# Editing a nanobody against a heavy-metal-associated domain-containing protein

The target is a heavy-metal-associated domain-containing protein from Roseovarius sp. A-2.

Target sequence, possibly one domain of the protein: MGTTHLKIAIEGMTCASCVGRVESTLADVDGVRDVSVNLASESAQMDVAEGTDFTQIATALESIGYPLRSRTVKLTLTSMSCASCVSRVDRALGALPGVLDVNVNLASESATVTIADGVVTPQELLTAT

Starting nanobody, numbered sequentially like the target: QVQLVESGGGLVRTGGSLRLSCAASGSVISESPVKWYRQAPGLQREWIATIYSRRPPVYASSVEGRFTGSRENEETVYLYLNNLEPEDTAVYYCEVDDANTNTYYWGQGTQVTVSS

Modelled complex:
Amino acid sequence: MGTTHLKIAIEGMTCASCVGRVESTLADVDGVRDVSVNLASESAQMDVAEGTDFTQIATALESIGYPLRSRTVKLTLTSMSCASCVSRVDRALGALPGVLDVNVNLASESATVTIADGVVTPQELLTAT
Amino acid sequence: QVQLVESGGGLVRTGGSLRLSCAASGSVISESPVKWYRQAPGLQREWIATIYSRRPPVYASSVEGRFTGSRENEETVYLYLNNLEPEDTAVYYCEVDDANTNTYYWGQGTQVTVSS
Repeated sequence: MGTTHLKIAIEGMTCASCVGRVESTLADVDGVRDVSVNLASESAQMDVAEGTDFTQIATALESIGYPLRSRTVKLTLTSMSCASCVSRVDRALGALPGVLDVNVNLASESATVTIADGVVTPQELLTAT
Repeated sequence: QVQLVESGGGLVRTGGSLRLSCAASGSVISESPVKWYRQAPGLQREWIATIYSRRPPVYASSVEGRFTGSRENEETVYLYLNNLEPEDTAVYYCEVDDANTNTYYWGQGTQVTVSS
């Protein structure tokens, strides 16, 4: 409908004072509401309005030194024949919520994608290509 | 097999500088983010920087403005440590998440010691 509930993992959140900074930072992002930070699980939960740019959430956390916890997935891409395919795949993957970094390699016909833990799945990455 | 090697540590006086290197066999370094951590004796490992492949690096607040990461070639990521303080004394590790094996790789670490 109008909101999505997110749970994200956060790097470096090891003390009680970190919780307050993370909560304040997330609450200031347009479209983010009902922020709840859990120190023990090093995670934050929130409601995100439809159309919210996930990169604003990621950038805000990075600016205070508590970035999203991430992992890297390598996708084998079928039928890559030209440089314009690289740009098309880069844009398709980069548009997905939870994608932090995309590196498309035409020669190896693969993409190395960095994703926010728990926000996007490898299956969603494959579908977007 | 990915073999990850940190180097460039040493003994330096307060206010000094060092350049750490993270190198891996193969091309995993050129396409994946490299994360830097450090661990002082008896303390938990602390994340300090992420050096992305395509976007600007991100730093922990404890080191922002003093530490700078760069990718100067396809096989090696560097972390420049400036204005070092005794509190920066630790073993420094780099980590790569190798998507081919679904395994995080850490090297043996490089010791940085900052004397007053």

All structures and binding outcomes here are predictions drawn from modeled interfaces, and none is measured.

## E31H, P33L and K35H

These edits to the starting baseline lie in CDR1. E31 forms a salt bridge with target K74 and hydrogen-bonds to N105 and T112, P33 rests on target T114, and K35 pairs with target E11 and hydrogen-bonds to S70. Predicted binding is reduced, and the mutant has no reliable placement. Mostly neutral histidine probably replaces neither charge, although the leucine may also contribute.

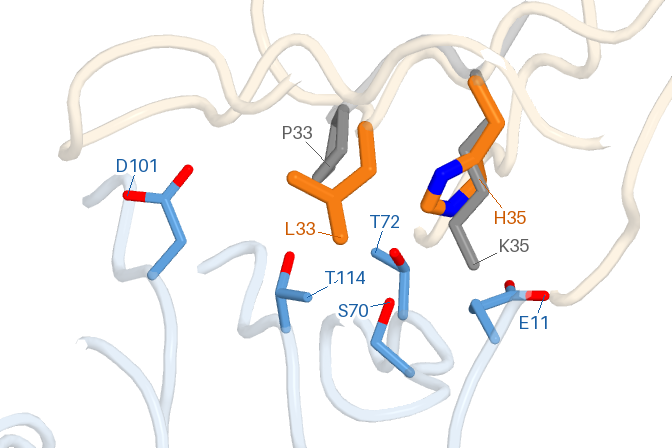
P33L and K35H, overlaid on the earlier pose near target E11, S70 and T114, with old side chains gray, new ones orange and target residues blue. Each close-up shows one of several predicted models, with close polar atoms joined by dashes; the discussion ignores those that don't recur across predictions.

## V58K

V58, in CDR2, lies against E62 on a target helix. The edit is predicted to be advantageous, and the mutant becomes the baseline. K58 still packs there, and binder W47 joins it. Binder R55 loses its salt bridge to E62, while S53 and R54 gain packing on target N103 and V102. A positive charge plausibly suits this acidic neighbor, although K58 forms no salt bridge.

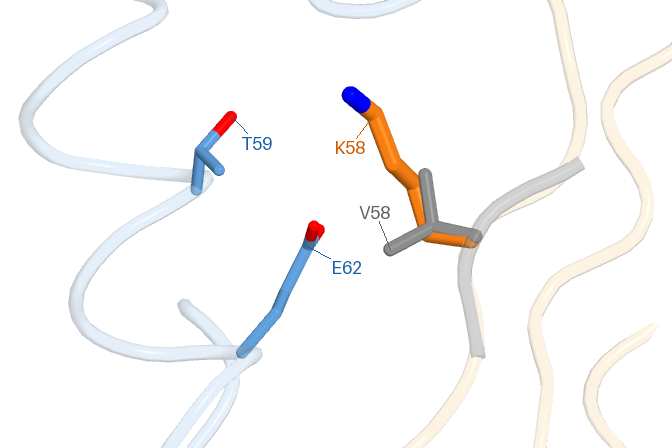
V58K beside target T59 and E62, with the old binder overlaid on the new pose.

## K58V and A99S

K58 contacts target E62, and A99 in CDR3 sits on the target strand at T72, V73 and K74. The mutant ranks much worse and lacks a dependable pose. Since it is simply the starting nanobody plus A99S, the serine accounts for the lost pose, perhaps because its hydroxyl is poorly accommodated in a close-packed site.

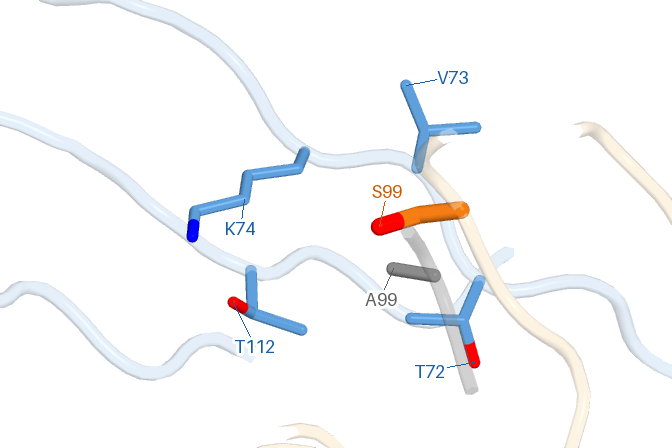
A99S near target T72, V73, K74 and T112.

## P33K and R54S

P33 touches target T114, while R54 in CDR2 packs on target V102 and N103 and hydrogen-bonds through its backbone to D101. The predicted effect is strongly negative, with no convincing complex. Lysine may crowd position 33, or serine may be too short to pack at 54.

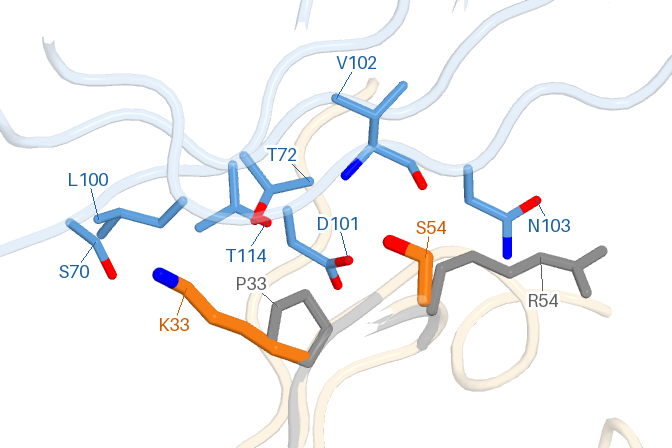
R54S and P33K, overlaid on the earlier pose near target D101, V102, N103 and T114.

## R54K and D97G

R54 lies along target D101 to N103. D97, in CDR3, packs on target R71 and T72 and hydrogen-bonds to the T72 backbone. This pair ranks worse. K54 reproduces the arginine's contacts, whereas G97 makes no lasting contact, so removal of the aspartate is the likelier cause.

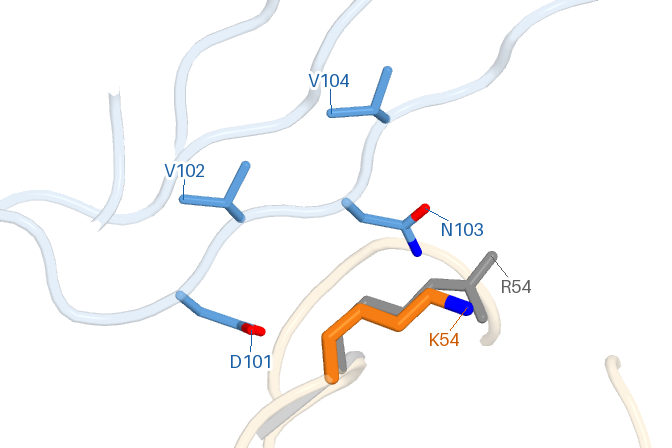
R54K beside target D101 to V104.

## Y59A

Y59, in CDR2, only grazes target E62. Even so, the edit is predicted to be severely damaging, and the binder's placement becomes uncertain. Target contacts do not explain this; the ring may support the nanobody's own structure.

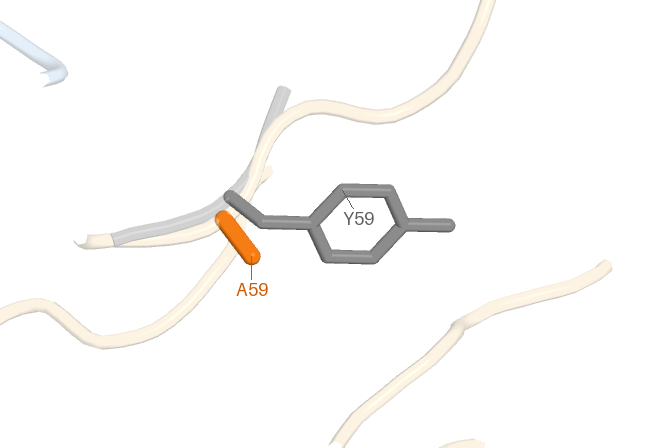
Y59A, with no target residue close enough to be drawn.

## K35Y

K35 forms a salt bridge with E11 in a target loop and a hydrogen bond with target S70. Predicted binding falls sharply, and no trustworthy pose emerges. This single edit suggests that the site needs a flexible, positive side chain, which a rigid, neutral ring cannot supply.

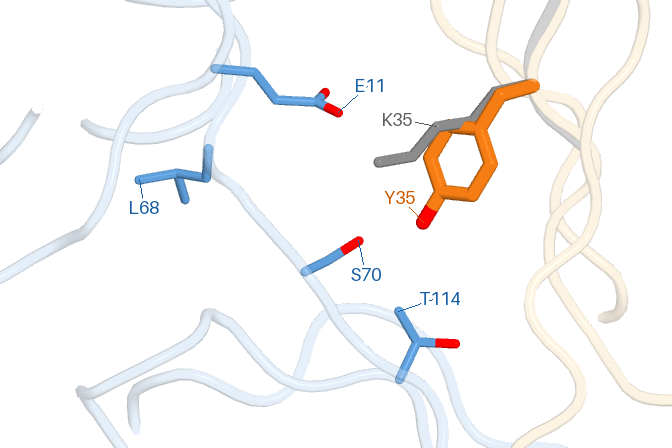
K35Y, overlaid on the earlier pose near target E11 and S70.

## S32Y and R54K

S32, in CDR1, scarcely reaches target T72 and T112, and R54 again contacts target D101 to N103. The mutant ranks better, and both edits enter the baseline. Y32 packs on both threonines, while K54 preserves the earlier contacts. Binder D97 gains a salt bridge and Y104 a hydrogen bond with target R71, though D97 and A99 lose some packing. The ring probably fills vacant space, but its contribution is not isolated.

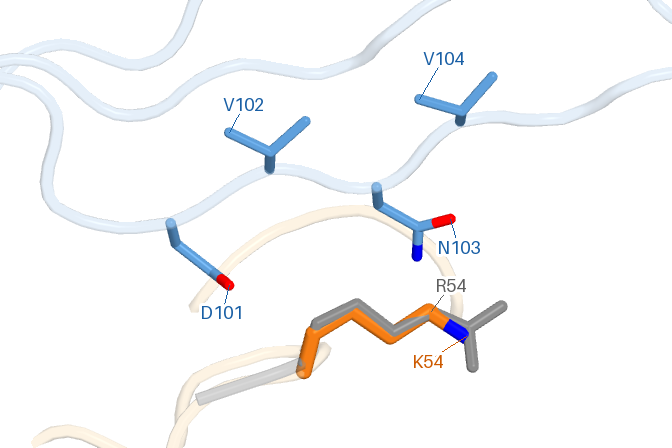
R54K alongside target D101, V102, N103 and V104.

## P33Y, K54Y and Y104R

P33 packs on target T72 and T114, K54 on V102 and N103, and Y104 in CDR3 on R71, to which it also hydrogen-bonds. Together the edits are predicted to be highly damaging, leaving the pose unresolved. Crowding by either new tyrosine, or repulsion between R104 and target R71, could be responsible.

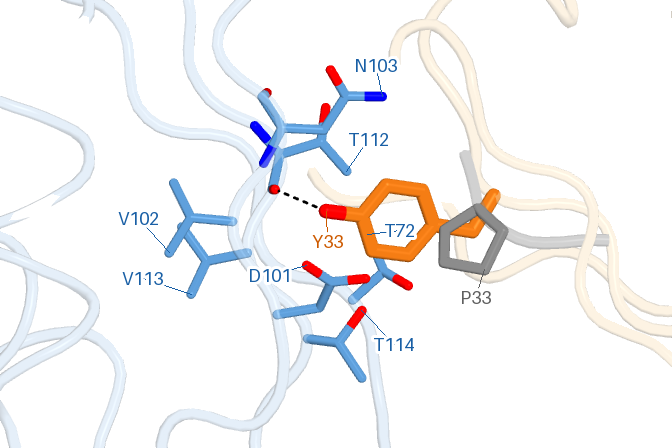
P33Y near target T72, D101 and T114.

## D98G

D98, in CDR3, only brushes target R71 and T72. Predicted binding is greatly reduced. G98 has no persistent contact, and the binder loses the D97 salt bridge to R71, the S53 hydrogen bond to D101 and W47 packing on G65. Such scattered losses suggest that glycine loosens a loop that positions the binder.

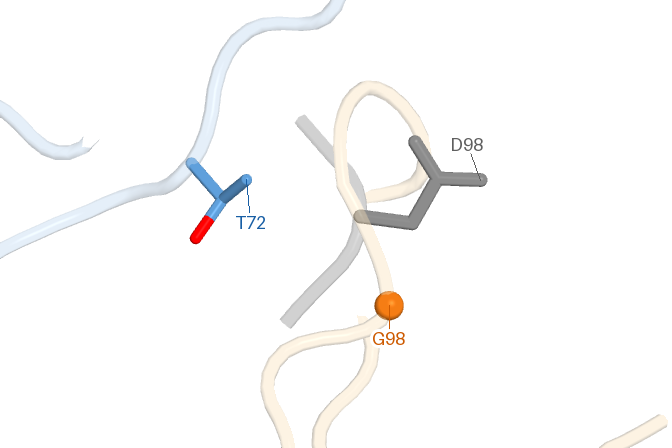
D98G beside target T72.

## Y32F, N100R and Y104F

Y32 covers target T72 and T112. In CDR3, N100 packs on target K74 and hydrogen-bonds to its backbone, and Y104 engages target R71. The mutant ranks far below the baseline. F32 keeps its packing, but R100 and F104 hardly reach their partners, and the D97 salt bridge disappears. Arginine beside the positive K74 is a plausible liability, though the edits cannot be separated.

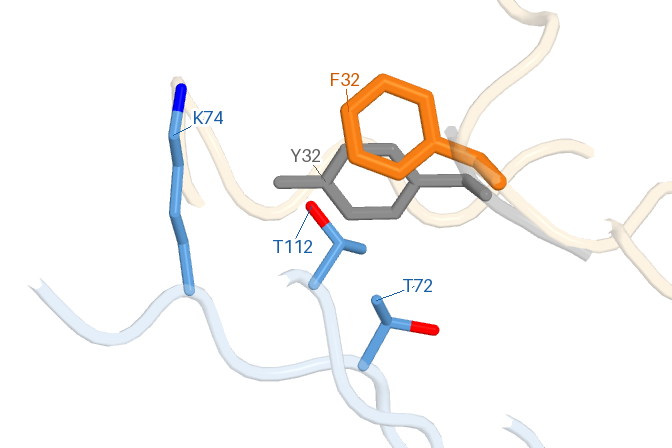
Y32F near target T72, K74 and T112.

## E31K

E31 pairs with target K74, hydrogen-bonds to N105 and packs on T112. The predicted effect of reversing its charge is strongly negative, and the model finds no secure placement. Attraction to K74 has probably become repulsion.

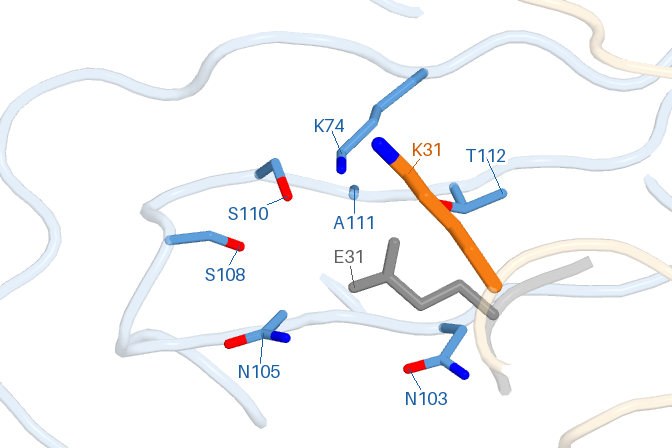
E31K, overlaid on the earlier pose near target K74, N105 and T112.

## R55Y and Y104N

R55, in CDR2, packs on target D101 and bonds to it through its own backbone, while Y104 contacts target R71. Predicted binding is improved, and this mutant becomes the baseline. Y55 retains the backbone bond and spreads across target L100 to V102, whereas N104 has no stable contact. Binder P33 and S61 gain packing on target D101 and S63. Broader coverage of the strand may outweigh the loss at R71.

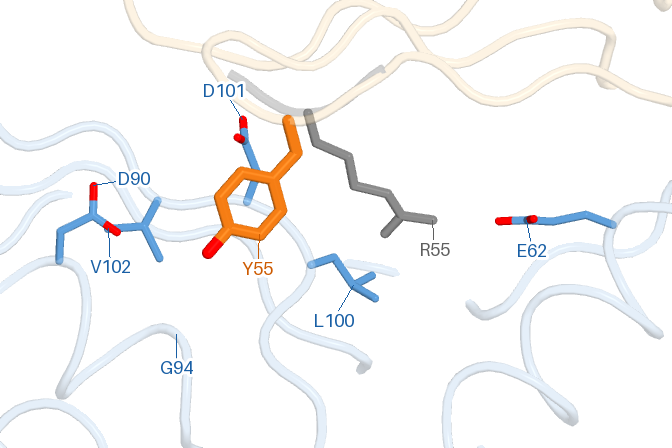
R55Y near target L100, D101 and V102.

## Y55N and A99V

Y55 covers target L100 to V102. A99 packs on target R71 and V73 and pairs its backbone with T72. The mutant ranks much worse. N55 trades packing for a hydrogen bond to the L100 backbone, V99 keeps the alanine's contacts and adds packing on T72, and binder P33, K54 and S61 lose some packing. Lost ring contacts or strain from the branched valine could explain the decline.

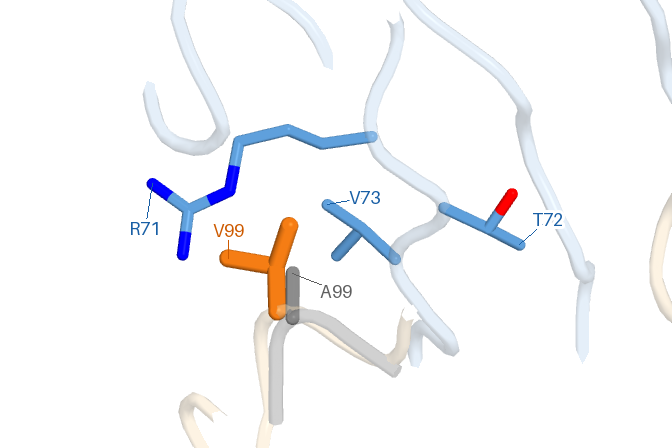
A99V against target R71, T72 and V73.

## P33A, Y55N and D97S

P33 touches target T72, D101 and T114, Y55 covers L100 to V102, and D97 forms a salt bridge with R71 and bonds to the T72 backbone. The combination is predicted to be advantageous and is carried forward. The backbones of A33 and S97 now hydrogen-bond to T72, and N55 bonds to the L100 backbone while packing on D101. Binder Y52 gains packing on T114, though S53 loses a hydrogen bond to D101.

Replacing proline frees a backbone amide, and smaller side chains may allow a closer approach despite the lost salt bridge. Because Y55N also appears here, suspicion for the preceding decline shifts toward A99V.

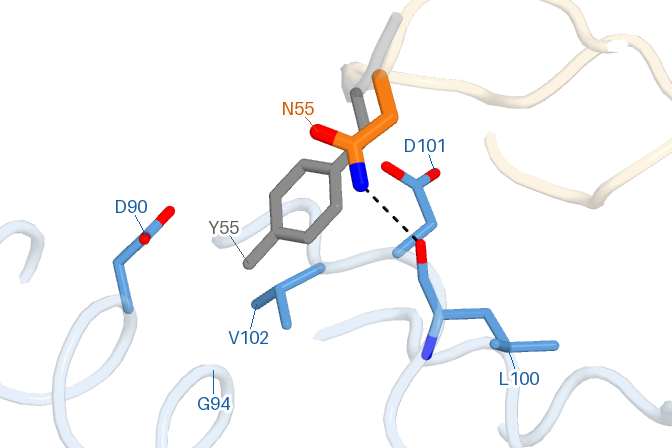
Y55N near target L100, D101 and V102.

## A33I and Y52F

A33 bonds to target T72 and packs on T114, while Y52 in CDR2 touches target L100, D101 and T114. Predicted binding drops steeply. I33 loses the T72 bond, F52 contacts only D101, and binder K54 and N55 lose their backbone bonds to D101. Isoleucine may push the surfaces apart, although the missing tyrosine hydroxyl could also matter.

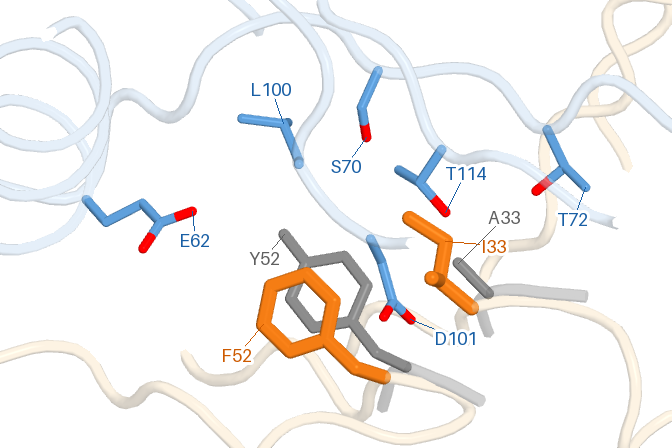
Y52F and A33I near target T72, L100, D101 and T114.

## The resulting nanobody

The best design carries S32Y, P33A, R54K, R55N, V58K, D97S and Y104N. It ranks far better than the start, with a confidently modeled interface.

Final sequence: QVQLVESGGGLVRTGGSLRLSCAASGSVISEYAVKWYRQAPGLQREWIATIYSKNPPKYASSVEGRFTGSRENEETVYLYLNNLEPEDTAVYYCEVSDANTNTNYWGQGTQVTVSS

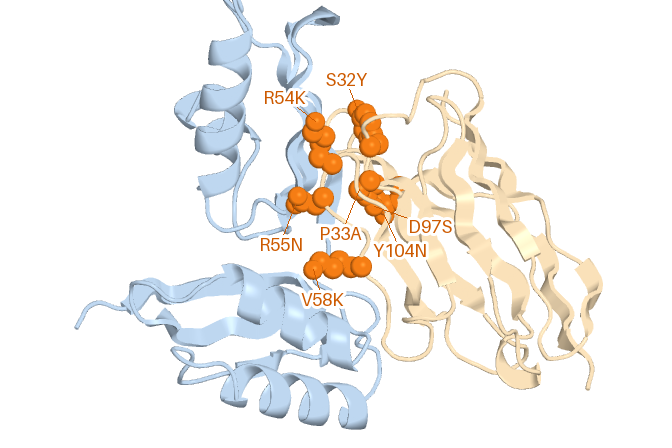
The final complex, with the target pale blue, the binder pale orange and side chains that differ from the start as orange spheres.

## What this target wants from a binder

The predictions favor complementary charges: binder E31 opposite target K74, K35 opposite E11, and K58 near E62. Framework Y37, Q44 and W47 also meet the target, at E11, T14 and the E62 to P67 stretch respectively, but remain untested.

Along the target strand from S70 to K74, the predictions favor close backbone contact, with small residues at binder 33, 97 and 99, an aromatic ring at 32 and asparagine at 100. At target L100 to N103, they favor Y52 followed by backbone hydrogen bonds from binder 53 to 55, with a long basic side chain at 54 and asparagine or tyrosine at 55. Several of these preferences rest on combined edits.

The changes to avoid are lysine at 31, tyrosine at 35, glycine at 98, serine at 99 and, less certainly, bulk at 33 or 99 and glycine at 97. The predictions also favor keeping Y59 and D98, although both only skim the target.